# Fitting a nanobody to a molybdenum cofactor sulfurase

Exposed hydrophobic side chains beside a polar, acidic stretch of chain pose a double problem: a binder must cover the former while replacing the water that bonds to the latter. The site on this Dictyobacter molybdenum cofactor sulfurase, of which the sequence may be one domain, had both. Every structure and outcome here was computed, and none was measured.

Target: MTEKIWWNGEVAALYIAPAADEPMQEVDNALLVADQGIVGDRYFAQAGTHSGPDGQSYEVTLIESEAVESVQTENKIMVTAADMRRNIVTKGFALSHLVDKEFRIGDTVLRGIALCEPCPHLMEKTSHKVAVGFIHRGGLGAKIISGGLINVGDPIHS

Starting nanobody: QVQLQESGGGLVQAGGSLRLSCAASGSISSNTLMGWYRQAPGKQRELLASILYSGITLYADSVKDRFTISRDNAKNTVYLQINSLKPEDTAVYYCNSQEIGVRRGGGDYWGQGTQVTVSS

Co-folded model of the target and the binder:
């Protein structure tokens, strides 16, 4: 009899955009490549430059589904992880403490680099009040240490 | 639809090398991820290496020093060079293709496998 590890998280959704001004597209899988990012995503292969939206050098972005849901409920508005332009939506896995720490998604290994702030695009689509609601829960920017293919439903753990 | 045919397996002494081939036919695109897996009796199938049309490669840590994946785009063929073989590398080796970065995941395609047996 196998018991579930109840602190274990999972990938709830995946998003990529082919260019910076293109909409985020939901996908069932994503190929993570160390030092480069997600294949097909707008920031892929921009290592060694300022590749993040805020000038931080990270390769993928994550957000808790719980944070998005809380902001939706608190403000009675339909904001999504895609509106936040995050790549990886997590469920049951806290991100805010992972700066400078490694964690796993499926067989891949990532390292948290910095907490993400709400982007200017979000403020244009919603309001300053909604964007402030994401402070400290706007997600995590991460670097890919060991790449691989990840799928929606893959386990996440430290 | 993709069809995959592995070849190049066989019996080899420990320390030896083999080159496995996977010939692909059908709908292959720049988003098609080709991979090599193996499965020993009573064990789960494990990913060894993957390669995109662009030449981007990924390796499992367990084999990255001994195995090399490559491809010949003109022949739609992917290779796995397996060196310094050990008895624990004995398994059926499978070729796989998957489409990456898509919303409605198409099915995986698998070859029928090629047996690699490493004698001590």
């Amino acid at each position: 009899m196998t018991e579930k590890i109840w602190w274990n998280g999972e990938v709830a959704a995946l998003y990529i955009a082919p260019a910076a001004d293109e909409p985020m597209q939901e996908v069932d899988n994503a190929l993570l490549v160390a030092d480069q990012g997600i294949v097909g995503d707008r920031y892929f292969a921009q290592a060694g430059t300022h590749s993040g939206p805020d000038g931080q050098s990270y390769e993928v972005t994550l957000i808790e589904s719980e944070a998005v849901e809380s902001v939706q409920t608190e403000n009675k508005i339909m904001v999504t992880a895609a509106d936040m332009r995050r790549n990886i939506v997590t469920k049951g896995f806290a991100l805010s403490h992972l700066v400078d720490k490694e964690f796993r998604i499926g067989d891949t290994v990532l390292r948290g680099i910095a907490l993400c702030e709400p982007c200017p695009h979000l403020m244009e689509k919603t309001s300053h009040k909604v964007a402030v609601g994401f402070i400290h829960r706007g997600g995590l920017g991460a670097k890919i240490i060991s790449g691989g293919l990840i799928n929606v439903g893959d386990p996440i753990h430290s | 639809q993709v069809q995959l045919q592995e070849s190049g397996g066989g019996l080899v002494q420990a320390g030896g090398s083999l080159r496995l081939s996977c010939a692909a036919s059908g709908s292959i695109s720049s988003n098609t991820l080709m991979g090599w897996y193996r499965q020993a009796p009573g064990k789960q199938r494990e990913l060894l290496a993957s390669i995109l049309y662009s030449g981007i490669t990924l390796y499992a840590d367990s084999v990255k020093d001994r195995f090399t994946i490559s491809r010949d785009n003109a022949k739609n063929t992917v290779y796995l060079q397996i060196n310094s073989l050990k008895p624990e590398d004995t398994a059926v080796y499978y070729c796989n293709s998957q489409e990456i970065g898509v919303r409605r995941g198409g099915g995986d395609y698998w070859g029928q496998g090629t047996q690699v047996t490493v004698s001590s």

Residues are numbered sequentially along each chain. The nanobody's CDR1 and CDR2 gathered around target L31, while CDR3 ran along target E26, D28 and N29. Each trial modified the template, meaning the best design so far.

## Trial 1

The substitutions were L to I at position 52, I to L at position 100 and G to L at position 101. Both old aliphatic side chains lay against target L31 and V39, with I100 also reaching target L149, and G101's backbone hydrogen-bonded to target N29. Predicted affinity fell sharply. No reliable binding pose emerged, so contacts could not explain the loss.

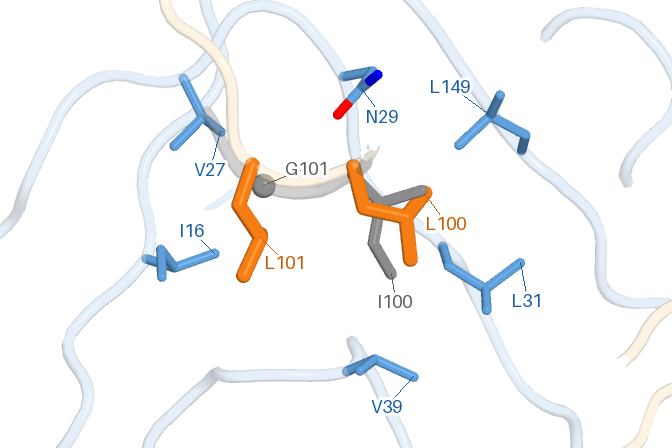
I to L at position 100 and G to L at position 101 near target N29, L31 and V39, with old side chains gray, new ones orange and target residues blue. These views use one predicted model apiece and draw its polar contacts as dashes; some don't hold up in repeat predictions, and the text doesn't count them.

## Trial 2

L to V at position 58 shortened a CDR2 side chain resting on target L31 and G147. With it came I to R at position 100, over the hydrophobic patch, and G to Y at position 101, beside target N29. Predicted affinity was far lower, and the nanobody's placement was uncertain. Burying arginine's charge may have contributed.

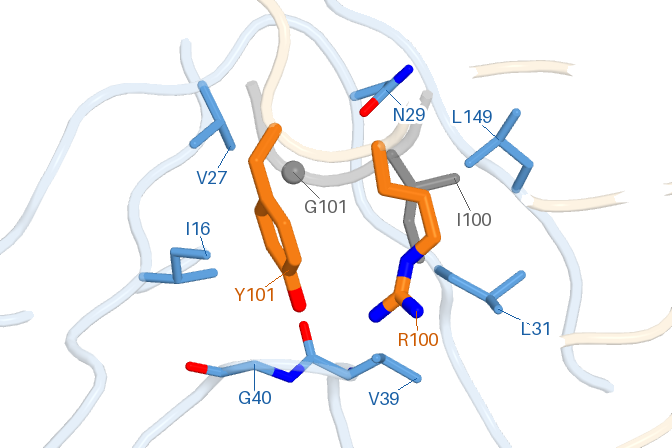
I to R at position 100 and G to Y at position 101, overlaid on the template's pose near target N29, L31 and V39.

## Trial 3

In CDR2, Y to R at position 53 replaced a residue with no consistent partner, and L to N at position 58 replaced one touching target L31 and G147. Predicted affinity was essentially unchanged, and the template stayed. R53 found no steady partner either, while N58 kept only target G147. The leucine's contact with target L31 therefore seemed dispensable.

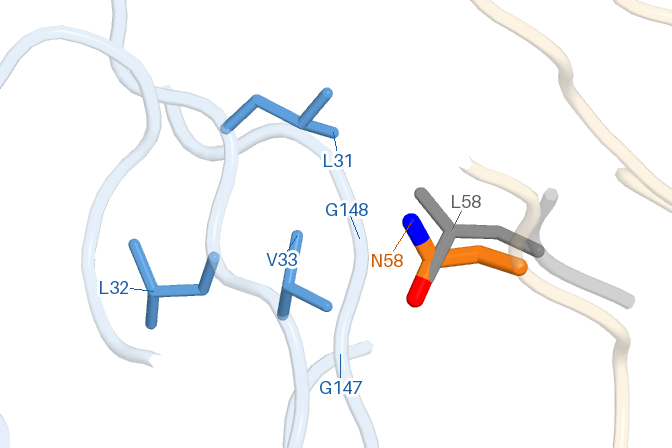
L to N at position 58, beside target L31 and G147.

## Trial 4

This trial combined L to I at position 33, Q to Y at position 98 and V to N at position 102. Respectively, the old residues leaned on target L31, grazed target L149 and shared a backbone hydrogen bond with target D28. The set was expected to hurt badly. Without a dependable pose, no single cause stood out.

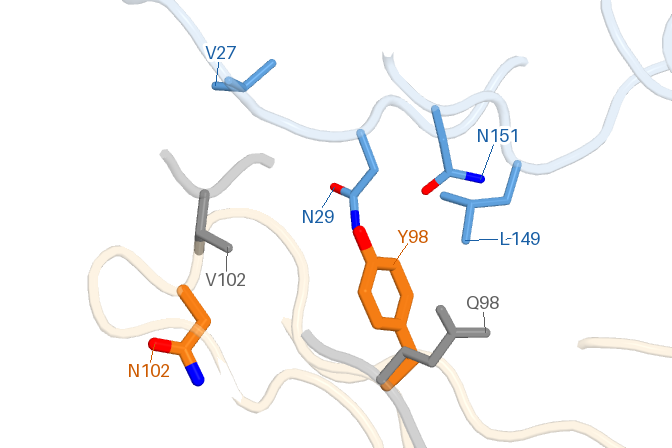
Q to Y at position 98 and V to N at position 102, overlaid on the template's pose near target V27, N29 and L149.

## Trial 5

L to W at position 33 and L to F at position 52 put rings where leucines had met target L31. V to N at position 102 again altered the backbone partner of target D28. Predicted affinity fell steeply, leaving no well-defined complex. Enlarging both neighbours together may have crowded the patch, though the asparagine could also have been responsible.

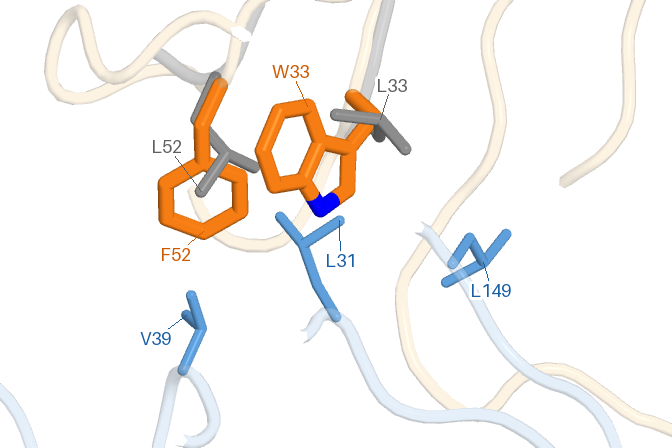
L to W at position 33 and L to F at position 52, overlaid on the template's pose near target L31 and V39.

## Trial 6

L to I at position 33 and L to D at position 58 changed residues touching target L31, while E to R at position 99 reversed the charge of one whose backbone bonded to target N29. Predicted affinity was much lower, and the interface unresolved. Stripping water from aspartate beside a nonpolar surface was one plausible cost.

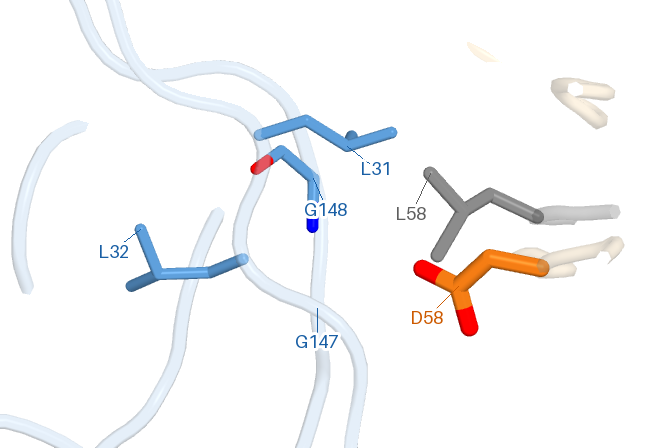
L to D at position 58, near target L31 and G147.

## Trial 7

Next came L to I at position 33, I to M at position 100 and G to Y at position 101. The first two sites contacted target L31, the third target N29. A large fall in predicted affinity followed, with no trustworthy pose. Tyrosine may have been too bulky for glycine's place, but its effect was not isolated.

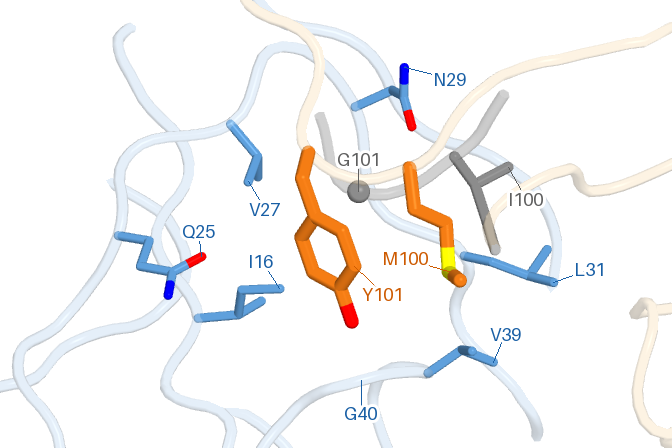
G to Y at position 101 and I to M at position 100, near target I16, N29 and V39.

## Trial 8

L to F at position 52 and L to F at position 58 enlarged the CDR2 residues on target L31. Q to G at position 98 removed a side chain that brushed target L149. Together they were expected to hurt greatly. No convincing complex remained to distinguish crowding in CDR2 from a loosened CDR3.

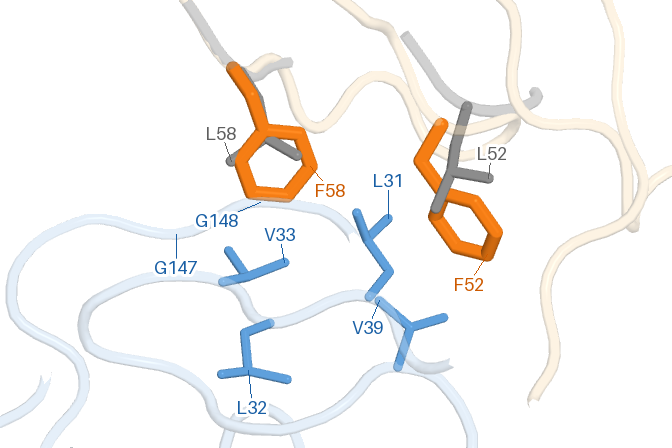
L to F at positions 58 and 52, overlaid on the template's pose near target L31, V39 and G147.

## Trial 9

L to Y at position 58, which touched target L31 and G147, was paired with G to L at position 101, which bonded to target N29. Predicted affinity dropped far below the template's. The binding geometry was uncertain, and added bulk at either site could have been the reason.

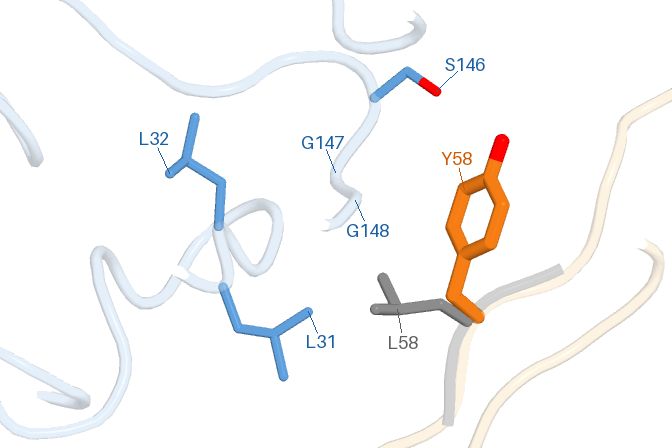
L to Y at position 58, overlaid on the template's pose near target L31 and G147.

## Trial 10

CDR3 received Q to V at position 98 and I to V at position 100. The glutamine had skimmed target L149, and the isoleucine had covered target L31, V39 and L149. Predicted affinity rose, and this design became the template. V98 lightly touched target N29 and L149, while V100 retained only target L149. The contacts did not readily explain the gain; perhaps the compact, β-branched pair suited an extended CDR3.

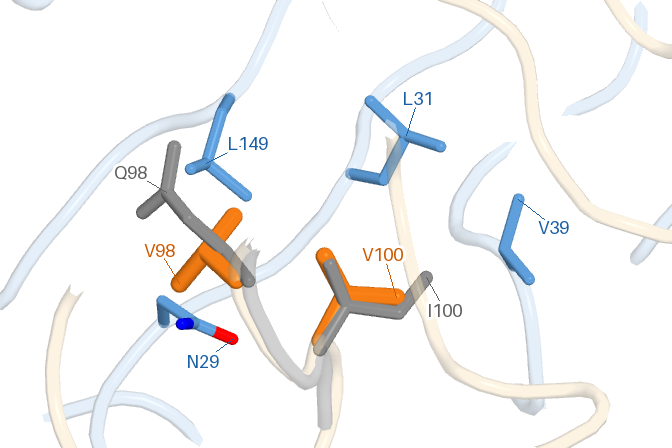
I to V at position 100 and Q to V at position 98, near target N29, L31 and L149.

## Trial 11

L to R at position 33 and L to Y at position 52 replaced leucines on target L31, alongside E to S at position 99, a backbone partner of target N29. Predicted affinity was far lower than the new template's, with no settled pose. Arginine against a hydrophobic surface was a reasonable suspect, though untested alone.

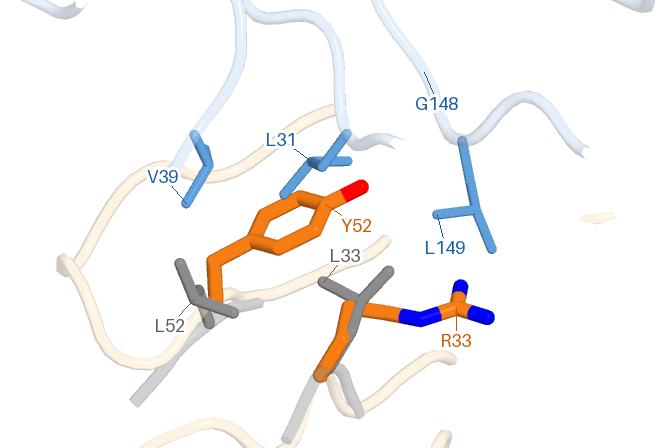
L to Y at position 52 and L to R at position 33, overlaid on the template's pose near target L31, V39 and L149.

## Trial 12

The substitutions were L to D at position 58, on target L31 and G147, and V to Y at position 100, on target L149. Predicted affinity fell heavily, and the nanobody could not be placed reliably. Either a partly buried charge or an oversized ring might have been responsible.

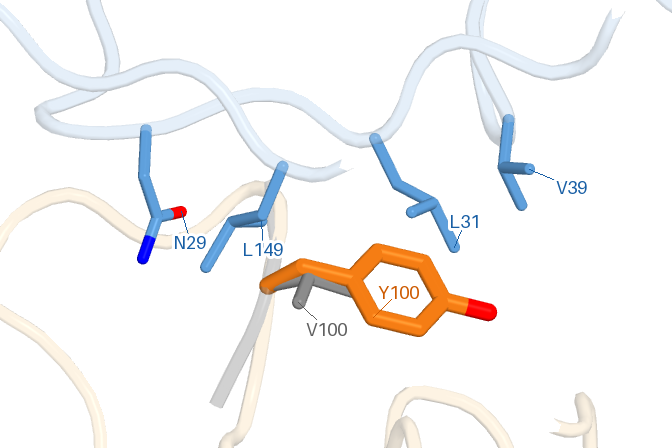
V to Y at position 100, near target L31, V39 and L149.

## Trial 13

I to P at position 56 changed a residue lying against target V33 and F44, and R to K at position 103 changed one salt-bridged to target E26. Predicted affinity was lower. K103 bridged both target E26 and D28, but P56 only grazed its partners, and binder L58 lost target L31. Poorer CDR2 packing probably outweighed any electrostatic gain.

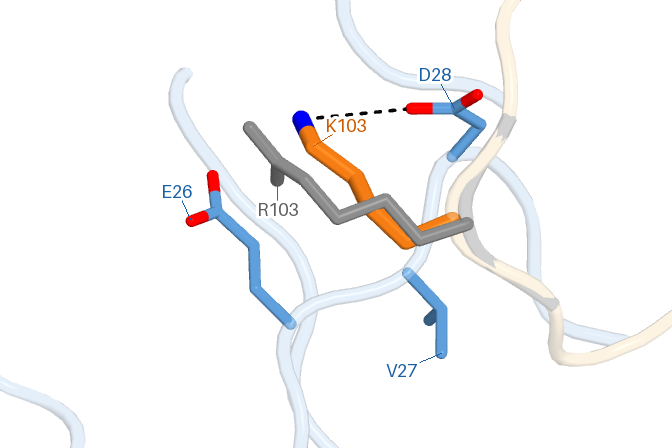
R to K at position 103, beside target E26 and D28.

## Trial 14

This trial made L to Y at position 33, V to F at position 102 and G to S at position 105. The leucine sat on target L31, the valine's backbone bonded to target D28, and the glycine now just reached that aspartate. The combination was expected to hurt severely and gave no credible pose. Like every change at position 33, the tyrosine came with others, so its role remained uncertain.

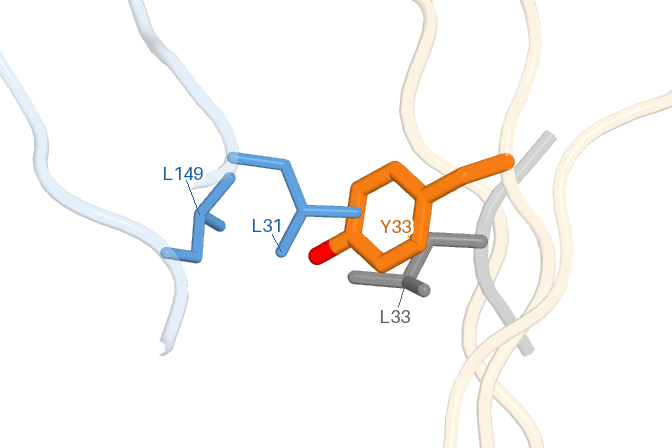
L to Y at position 33, near target L31 and L149.

## Trial 15

L to F at position 58, facing target L31 and G147, accompanied G to R at position 101, bonded to target N29. Predicted affinity was much lower. The interface was too uncertain to interpret, though excess size at either position was again possible.

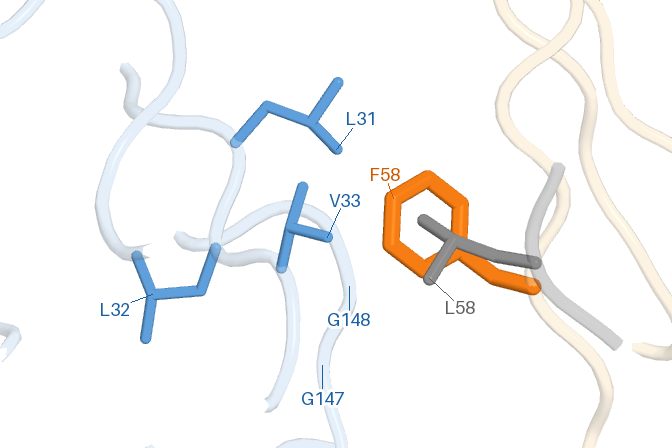
L to F at position 58, near target L31, V33 and G147.

## Trial 16

L to Y at position 52 was combined with G to N at position 101 and V to A at position 102. The leucine had touched target L31 and V39, and the others had made backbone bonds to target N29 and D28, respectively. Predicted affinity was higher, and all three substitutions were kept.

Those contacts survived. N101 also nestled against target I16 and hydrogen-bonded to the backbone of target V39, while A102 added a backbone bond to target N29. Elsewhere, binder L33 gained target L149 and binder G105 bonded to target D28, but binder L58, V100 and R103 lost their packing against target L31, L149 and E26, respectively. Asparagine's small amide plausibly fitted where leucine, tyrosine and arginine had not, although no substitution could be credited alone. The acceptance of Y52 suggested that trial 11 had suffered from its other changes.

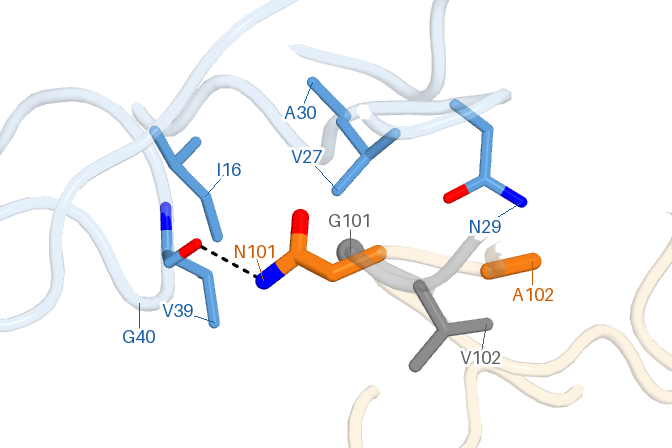
G to N at position 101 and V to A at position 102, near target I16, N29 and V39.

## What this target wants

The best design came from trial 16 and carried Y52, V98, V100, N101 and A102. Its interface was confidently modelled, and its predicted affinity was far higher than the starting nanobody's.

Final nanobody: QVQLQESGGGLVQAGGSLRLSCAASGSISSNTLMGWYRQAPGKQRELLASIYYSGITLYADSVKDRFTISRDNAKNTVYLQINSLKPEDTAVYYCNSVEVNARRGGGDYWGQGTQVTVSS

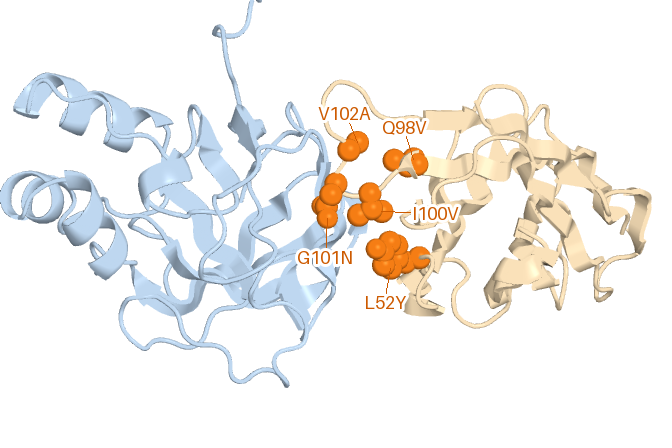
The final complex, with the target pale blue, the binder pale orange and side chains that differ from the start as orange spheres.

The predictions favored hydrophobic cover over target L31, V39 and L149, supplied by leucine at binder position 33, leucine or tyrosine at 52, and compact valines at 98 and 100. Binder I56 extended that cover to target V33, while position 58 tolerated asparagine in place of leucine.

Along target D28 and N29, they favored backbone hydrogen bonds from binder positions 99, 101, 102, 104 and 105, with a small polar side chain at 101 and alanine at 102. They disfavored combinations that replaced binder L33, put proline at 56, placed aspartate or an aromatic ring at 58, or brought bulky side chains to 100 or 101. Because substitutions always came together, these cautions apply most firmly to the combinations tried.